The target was the molybdopterin synthase sulfur carrier subunit from Hypocreales.

Target sequence: MRGDQRKSSKFPSSTSNNFLSTTQSSPNFLEFSRHLASTMSSVPKPPTGHFNVLYFASASSFTGKDYEALPATMPLNKLFAELESKYPGMKAKILDSCLVTVNLDYVDSPSEEGASDTVIQEADEVAIIPPVSSG

Starting nanobody, numbered sequentially: EVQLVESGGGVVQPGGSLRLSCAASGFTFSNSDSYWYRQAAGIERELIARIFFFGYTEYVDSVKGRFTISRDNSENTMYLQMNSLRAEDTGLYYCAKNPTRSIRVENLIWGQGTLVTVSS

Co-folded model of the target and the binder:
């Protein structure tokens, strides 16, 4: 009973930042996805020549910020070094176990073997996403 | 050709259980996020469960504790275990797959859907 329904080209889509394109009043939103979408929509454009780093969950608590702008262009491994320098202990507590996205695409963390050669450009959004599950 | 094929839908009484499967062909599941959506009559399709490529799972409140999303990367198959089913769980259930390593939910690959009917 497979049905002959076609794959739709329009589910869910239409914007470059449409992670959860979010006009919602529903309590049924996924908690992480809602938080990410809300943070991204509230972050102002960085100054010319800069990119934004967005901090989620324990990263936000550790830094005391939801985001900050930093000078572009910057290799991702340099970003991690700068963050540890600015927020001592962040590597061990956050960066060694976090996920990283650039413009909502997952990138390899410089803390893992086979470290990334990702270079962050002007106006990029870099998210530091520690796992928040109890497991 | 990339394809997702759902199976396991059917008719069940309230309080019953079903297990849905989503088999992927022509694409590697293991490096991207995967999803279950459902669509009840007269309602827009809604995301109900997500499994991230690294194994973390999320659920909408209405299914949390009753539904479990899981994935077998060696079989390129995703599952939705549905327990304690209610009449409001009736609908067409879709699996979806991100074709890239992205958090975004635009341009997903969709299955055809499998019907779940919970009738008293």
């Amino acid at each position: 009973m497979r049905g002959d329904q076609r794959k739709s080209s329009k589910f869910p889509s239409s914007t470059s930042n449409n992670f959860l394109s979010t006009t919602q009043s529903s309590p049924n939103f996924l908690e992480f996805s809602r938080h990410l979408a809300s943070t991204m929509s509230s972050v102002p454009k960085p100054p010319t020549g800069h990119f934004n780093v967005l901090y989620f969950a324990s990263a936000s608590s550790f830094t005391g910020k939801d985001y900050e702008a930093l000078p572009a262009t910057m290799p991702l491994n340099k970003l991690f070094a700068e963050l540890e320098s600015k927020y001592p202990g962040m590597k061990a507590k956050i960066l060694d176990s976090c996920l990283v996205t650039v413009n909502l695409d997952y990138v390899d963390s410089p803390s893992e073997e086979g470290a990334s050669d990702t270079v962050i450009q002007e106006a990029d959004e870099v998210a530091i996403i520690p796992p928040v599950s109890s497991g | 050709e990339v394809q997702l094929v759902e199976s396991g839908g059917g008719v069940v009484q309230p309080g019953g259980s079903l297990r849905l499967s989503c088999a992927a062909s022509g694409f590697t599941f293991s490096n991207s996020d995967s999803y279950w959506y459902r669509q009840a009559a007269g309602i827009e399709r809604e995301l109900i469960a997500r499994i991230f490529f690294f194994g973390y799972t999320e659920y909408v409140d209405s299914v949390k504790g009753r539904f479990t999303i899981s994935r077998d990367n060696s079989e390129n198959t995703m599952y939705l275990q549905m327990n304690s089913l209610r009449a409001e769980d009736t609908g067409l259930y879709y699996c979806a797959k991100n074709p890239t390593r992205s958090i975004r939910v635009e341009n997903l690959i969709w299955g055809q859907g499998t019907l779940v009917t919970v009738s008293s």

All structures and changes in binding described here came from computation, not from measurement.

## Design 1

Arg101Ile replaced a CDR3 arginine that packed against target Tyr106, paired backbones with it and formed a salt bridge with target Asp108. Predicted affinity decreased relative to the starting nanobody, which remained the template. No reliable pose emerged, but a short, branched side chain may be a poor substitute for arginine's reach and charge.

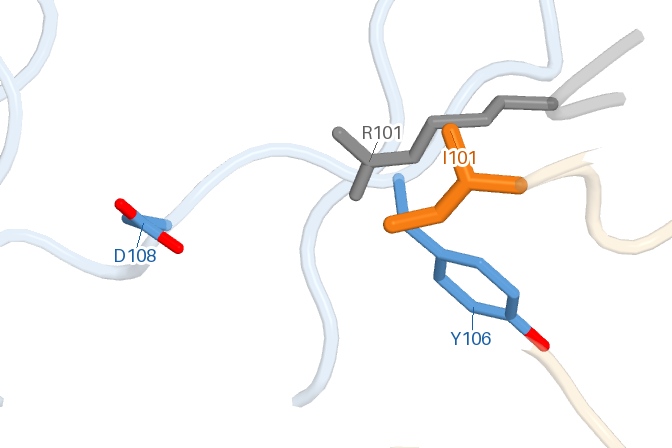
Arg101Ile near target Tyr106 and Asp108, with the old side chain gray, the new one orange and target residues blue. Here and below, any dashes link polar atoms that lie close in one sampled model; the discussion ignores those that don't recur across predictions.

## Design 2

Phe52Asp+Val105Thr changed a CDR2 ring lying against target Phe32 and a CDR3 valine grazing target Pro12 and Leu20. The design was a poorer predicted binder. It could not be placed with confidence. Putting a charge beside an aromatic partner was a plausible cost, although neither substitution was tested alone.

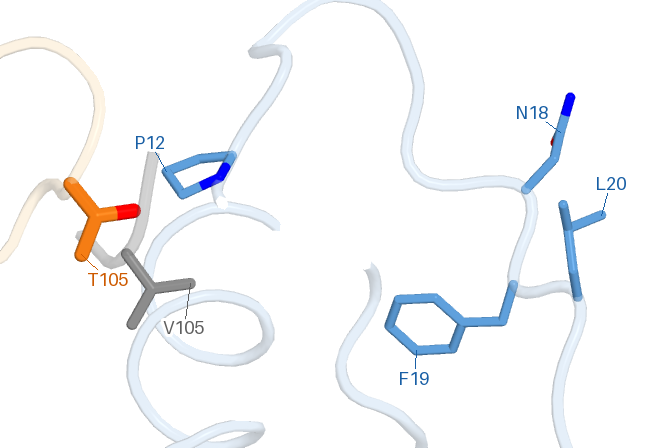
Val105Thr with target Pro12, Asn18, Phe19 and Leu20.

## Design 3

Tyr56Trp+Tyr59Leu altered CDR2, where Tyr56 rested on target Ser133 and Tyr59 only brushed target Leu30. Predicted affinity was essentially unchanged, and the template was kept. In a shifted pose, Trp56 found no lasting partner and Leu59 stayed marginal. Binder Ile103 traded target Thr101 for Leu104, while binder Ser102 lost its hydrogen bond to that leucine's backbone. Neither tyrosine appeared essential.

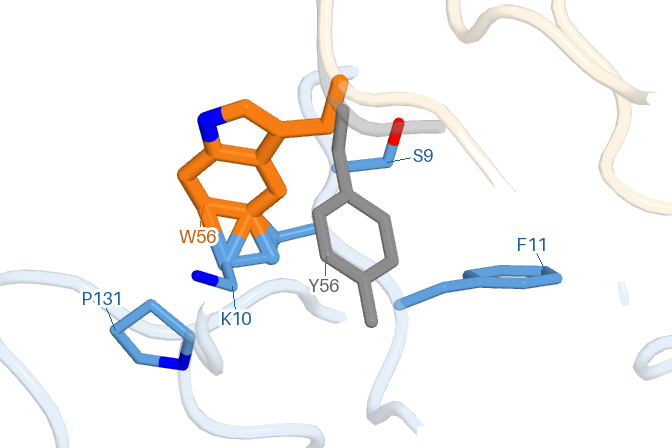
Tyr56Trp with target Ser9, Lys10, Phe11 and Pro131, the old binder overlaid on the new pose.

## Design 4

Arg101Asn+Ser102Met replaced the arginine contacting target Tyr106 and Asp108, along with the CDR3 serine that hydrogen-bonded to target Asp105 and the Leu104 backbone. Predicted affinity was far lower. The pose was uncertain. Methionine lacks serine's hydroxyl and asparagine lacks arginine's charge, so either could have contributed.

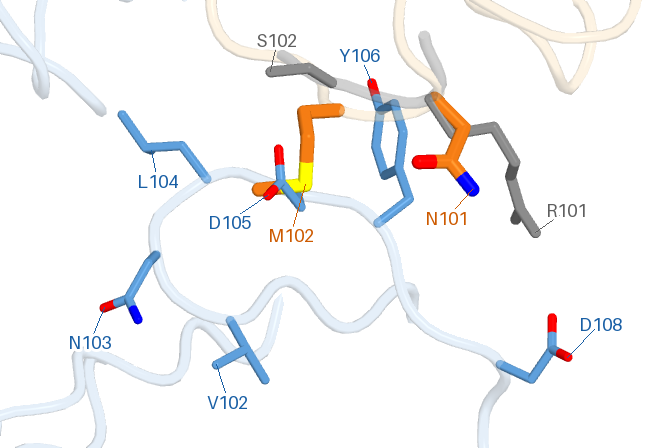
Arg101Asn+Ser102Met overlaid on the earlier pose, with target Val102 through Tyr106 and Asp108.

## Design 5

Arg104Tyr+Glu106Gln lay further along CDR3. The arginine had hydrogen-bonded to the backbone of target Asn103 and leaned on target Leu104, while the glutamate skimmed target Ser13 and Ser16. The predicted effect was negative. With no dependable pose, the arginine was the likelier cause only because it had been more engaged.

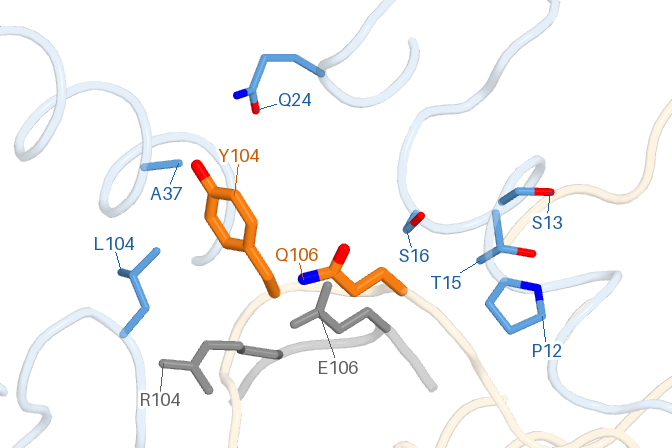
Arg104Tyr+Glu106Gln with target residues including Ser13, Ser16 and Leu104.

## Design 6

Arg101Phe+Glu106Leu put hydrophobic side chains in place of the arginine beside target Tyr106 and Asp108 and the glutamate near target Ser13 and Ser16. Predicted affinity decreased. No convincing complex was obtained, so whether phenylalanine could pack against the target's tyrosine remained open.

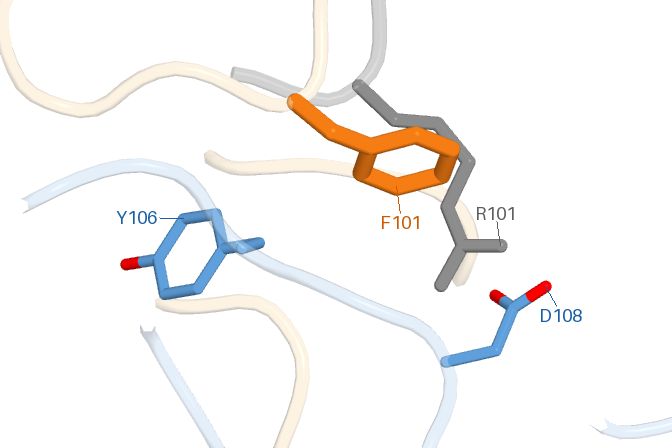
Arg101Phe with target Tyr106 and Asp108.

## Design 7

Phe54Tyr+Ser102Asp changed a CDR2 ring touching target Leu99 and the serine bonded to target Leu104 and Asp105. This was a much poorer predicted binder. Its placement was unresolved. Repulsion between the new aspartate and target Asp105 seemed likely, though a cost from tyrosine's hydroxyl could not be excluded.

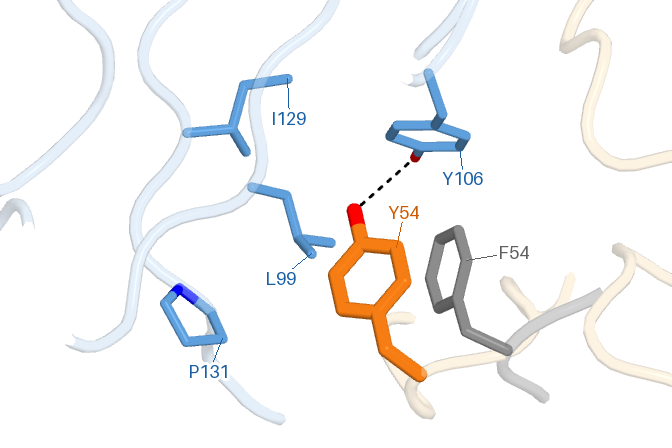
Phe54Tyr with target Leu99, Tyr106, Ile129 and Pro131.

## Design 8

Ile103Leu reshaped a CDR3 residue that sat against target Leu36, Thr101 and Tyr106 and paired backbones with target Leu104. Predicted affinity increased, and this design became the template. As the pose shifted, leucine kept those contacts and added packing against target Phe32 and Leu104. Moving the branch one carbon outward probably suited this largely hydrophobic patch.

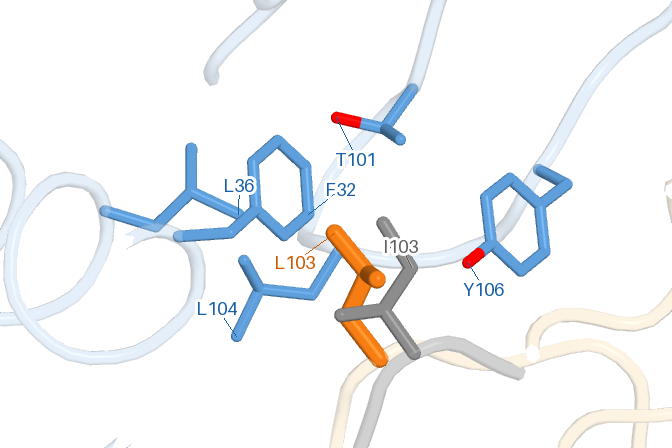
Ile103Leu with target Phe32, Leu36, Thr101, Leu104 and Tyr106, the old binder overlaid on the new pose.

## Design 9

Tyr56Arg+Ser102Thr changed a tyrosine that now had no stable contact and a serine now bonded only to target Asp105. The predicted effect was positive, and both substitutions were carried forward. In the adjusted pose, Thr102 hydrogen-bonded to target Asp105 and the Leu104 backbone, while Arg56 lightly touched target Phe32 and Ser133. Threonine's methyl may have helped orient the hydroxyl, but the pair's contributions were not separated.

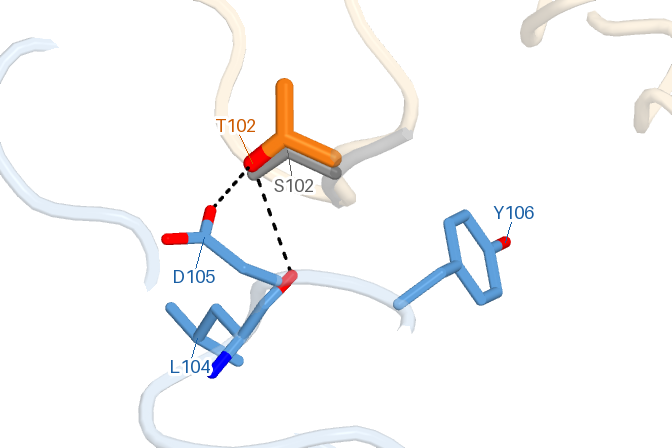
Ser102Thr with target Leu104, Asp105 and Tyr106, the old binder overlaid on the new pose.

## Design 10

Phe52His put a smaller, more polar ring at the position facing target Phe32. Predicted affinity was lower. Histidine kept that contact, but the pose moved and CDR1 Asp33 lost its hydrogen bond and packing with target Tyr106. New contacts from binder Arg56 to target Val132 and from binder Leu103 to target Leu36 apparently did not compensate.

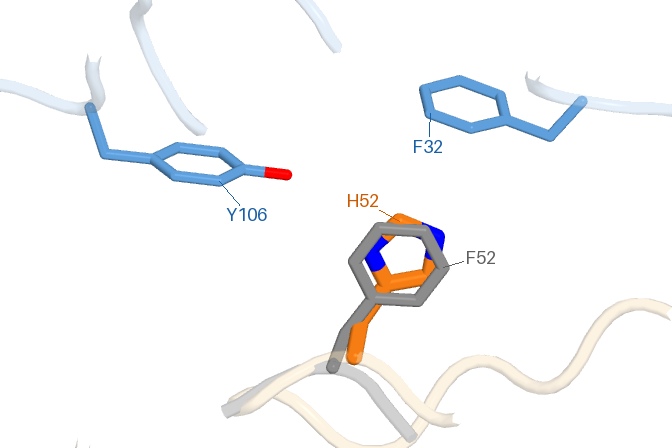
Phe52His with target Phe32 and Tyr106.

## Design 11

Thr102Val exchanged a hydroxyl for a methyl on the residue hydrogen-bonded to target Leu104 and Asp105. Predicted affinity decreased sharply. There was no trustworthy pose to inspect, but the residues' similar shapes pointed to the hydroxyl as the important feature, consistent with the earlier methionine and aspartate designs.

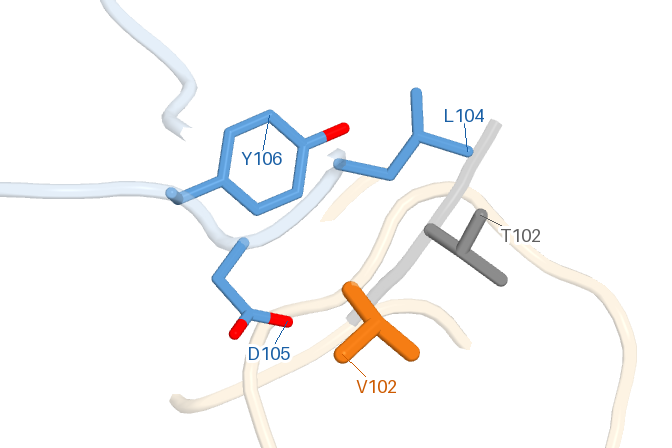
Thr102Val with target Leu104, Asp105 and Tyr106.

## Design 12

Arg50His+Arg101Ile replaced two arginines. The first, in CDR2, lay against target Leu30 and hydrogen-bonded to target Ser33, while the second packed and paired backbones with target Tyr106. The predicted effect was strongly negative. No pose was well supported. Arg101Ile alone had been unfavorable on an earlier template, so the histidine's share was unclear.

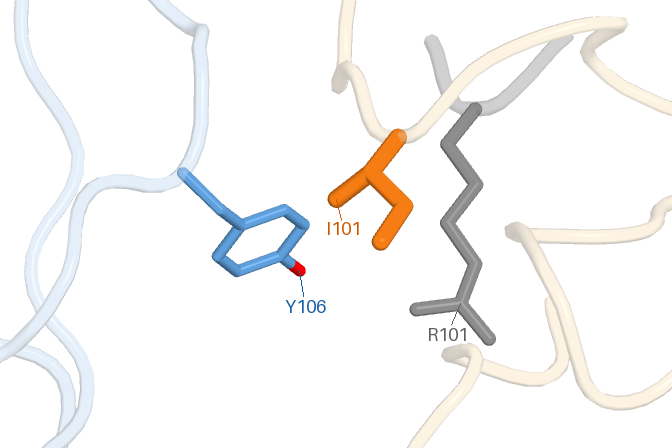
Arg101Ile with target Tyr106.

## Design 13

Leu103Phe enlarged the side chain nestled among target Phe32, Thr101, Leu104 and Tyr106. The result was a poorer predicted binder. The pose shifted, and the ring reached target Ser33 and Leu36 but left Thr101. Backbone pairing survived, and binder Arg101 regained its salt bridge to target Asp108. Despite these contacts, the ring was probably too bulky to fit well.

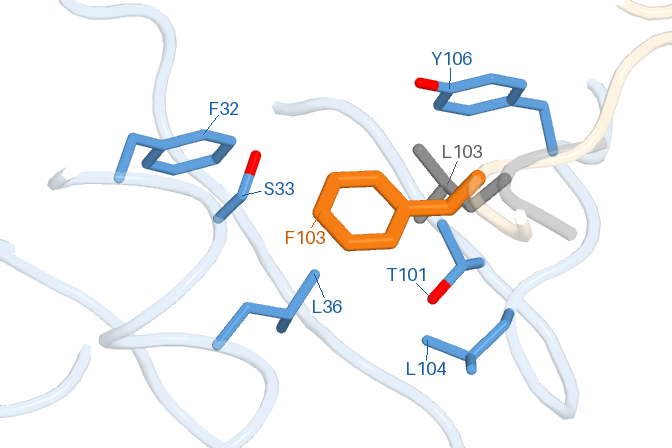
Leu103Phe with target Phe32, Ser33, Leu36, Thr101, Leu104 and Tyr106.

## Design 14

Ser34Met+Pro99Leu changed a CDR1 and a CDR3 residue, neither in sustained contact with the target. Predicted affinity was higher, and both entered the template. The new residues made no lasting contact either, but the pose shifted and binder Leu103 regained target Leu36. An indirect effect on loop shape was plausible, though it could not be assigned to either substitution.

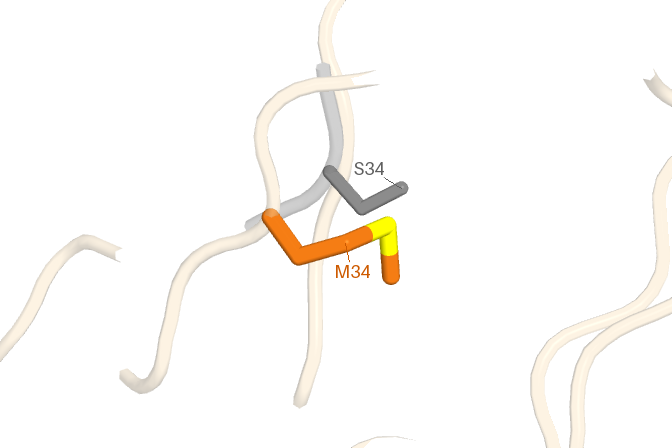
Ser34Met, with no target residue near enough to draw.

## Design 15

Val105Pro replaced a CDR3 residue that just reached target Phe29. Predicted affinity was much lower. Proline made no persistent contact, and in the altered pose binder Leu103 lost target Leu36. Proline restricts the backbone and removes its amide hydrogen, which may have distorted the neighboring binding segment.

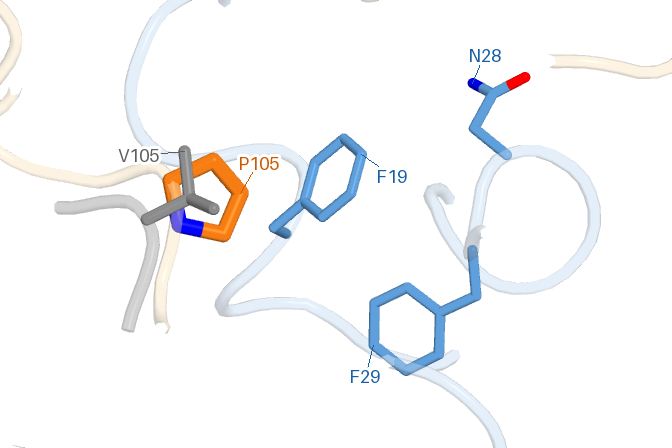
Val105Pro with target Phe19, Asn28 and Phe29.

## Design 16

Arg101Tyr introduced a ring where arginine packed and paired backbones with target Tyr106. The design was a far poorer predicted binder. Both interactions persisted in a shifted pose, so the contacts did not explain the loss. Arginine's charge or flexibility may have mattered, even though this template lacked the salt bridge to target Asp108.

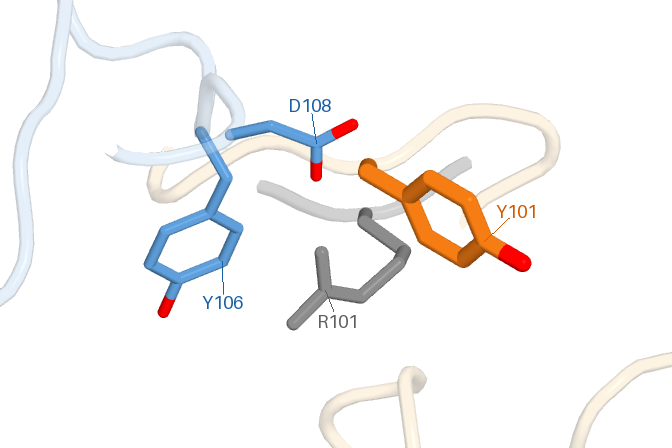
Arg101Tyr with target Tyr106 and Asp108.

## Design 17

Phe52Asn+Thr102Ser removed the ring against target Phe32 and restored serine at the position bonded to target Leu104 and Asp105. Predicted affinity decreased greatly. The binding geometry was uncertain. Serine retains a hydroxyl and had served in earlier templates, making the lost ring the stronger suspect, although both changes may have contributed.

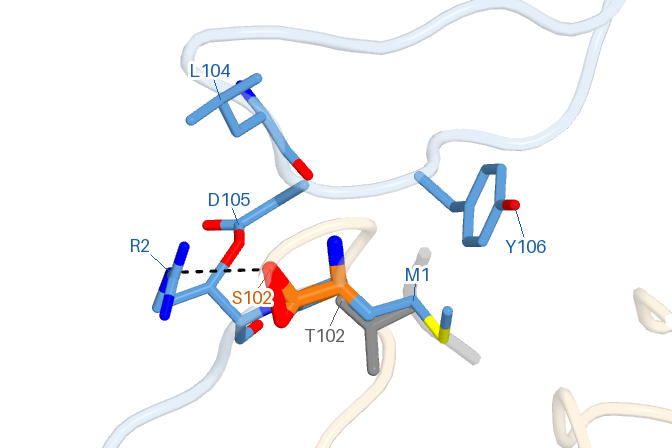
Thr102Ser with target Met1, Arg2, Leu104, Asp105 and Tyr106.

## Design 18

Leu103Phe was repeated on the current template, where leucine contacted target Leu36, Thr101 and Tyr106 and both packed and paired backbones with target Leu104. The predicted effect was large and negative. No credible pose resulted. Excess bulk was again a reasonable explanation, perhaps less easily accommodated with binder Met34 and Leu99 present.

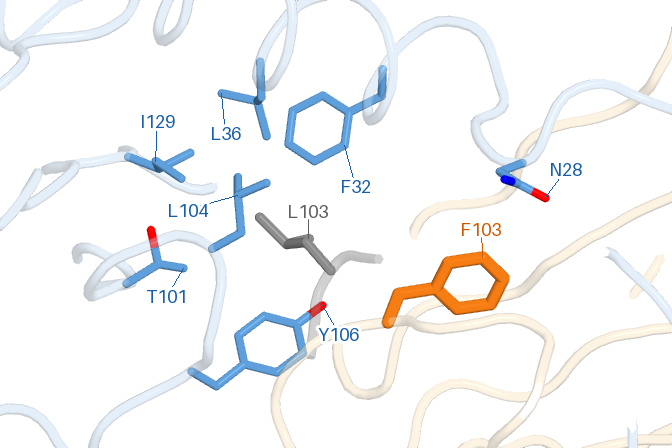
Leu103Phe overlaid on the earlier pose, with target residues including Phe32, Leu36, Thr101, Leu104 and Tyr106.

## The best design and what the predictions favored

Design 14 ranked highest, carrying Ser34Met+Tyr56Arg+Pro99Leu+Ser102Thr+Ile103Leu. It was a far better predicted binder than the starting nanobody, with an interface modelled at moderate confidence.

Final sequence: EVQLVESGGGVVQPGGSLRLSCAASGFTFSNSDMYWYRQAAGIERELIARIFFFGRTEYVDSVKGRFTISRDNSENTMYLQMNSLRAEDTGLYYCAKNLTRTLRVENLIWGQGTLVTVSS

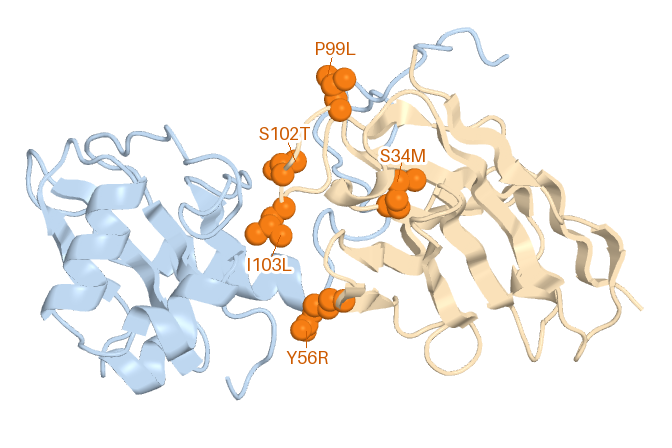
The final complex, with the target pale blue, the binder pale orange and side chains differing from the start as orange spheres.

The predictions favored a binder whose CDR3 residues 101 to 104 ran along the target loop from Asn103 to Tyr106, held by backbone hydrogen bonds. Binder position 101 did best as arginine, and 102 called for a small hydroxyl-bearing side chain facing target Asp105 and the Leu104 backbone. At binder position 103, leucine was preferred to isoleucine or phenylalanine. Binder Arg104 ended with a salt bridge to target Asp105, though its value was never isolated.

A second, largely hydrophobic set of contacts supported this loop. Binder Phe52, Arg56 and Glu58 met target Phe32, binder Leu47 and Glu58 covered target Leu30, and binder Phe53 and Phe54 lay against target Leu99. Binder Asp33 and Arg50 added hydrogen bonds to target Tyr106 and Ser33, respectively.

Within the binder, the predictions argued against replacing Arg101, losing the hydroxyl at 102, or placing a polar residue at 52, phenylalanine at 103 or proline at 105. They left room for variation at 56 and 59, and favored keeping Met34 and Leu99 together, even though neither steadily touched the target.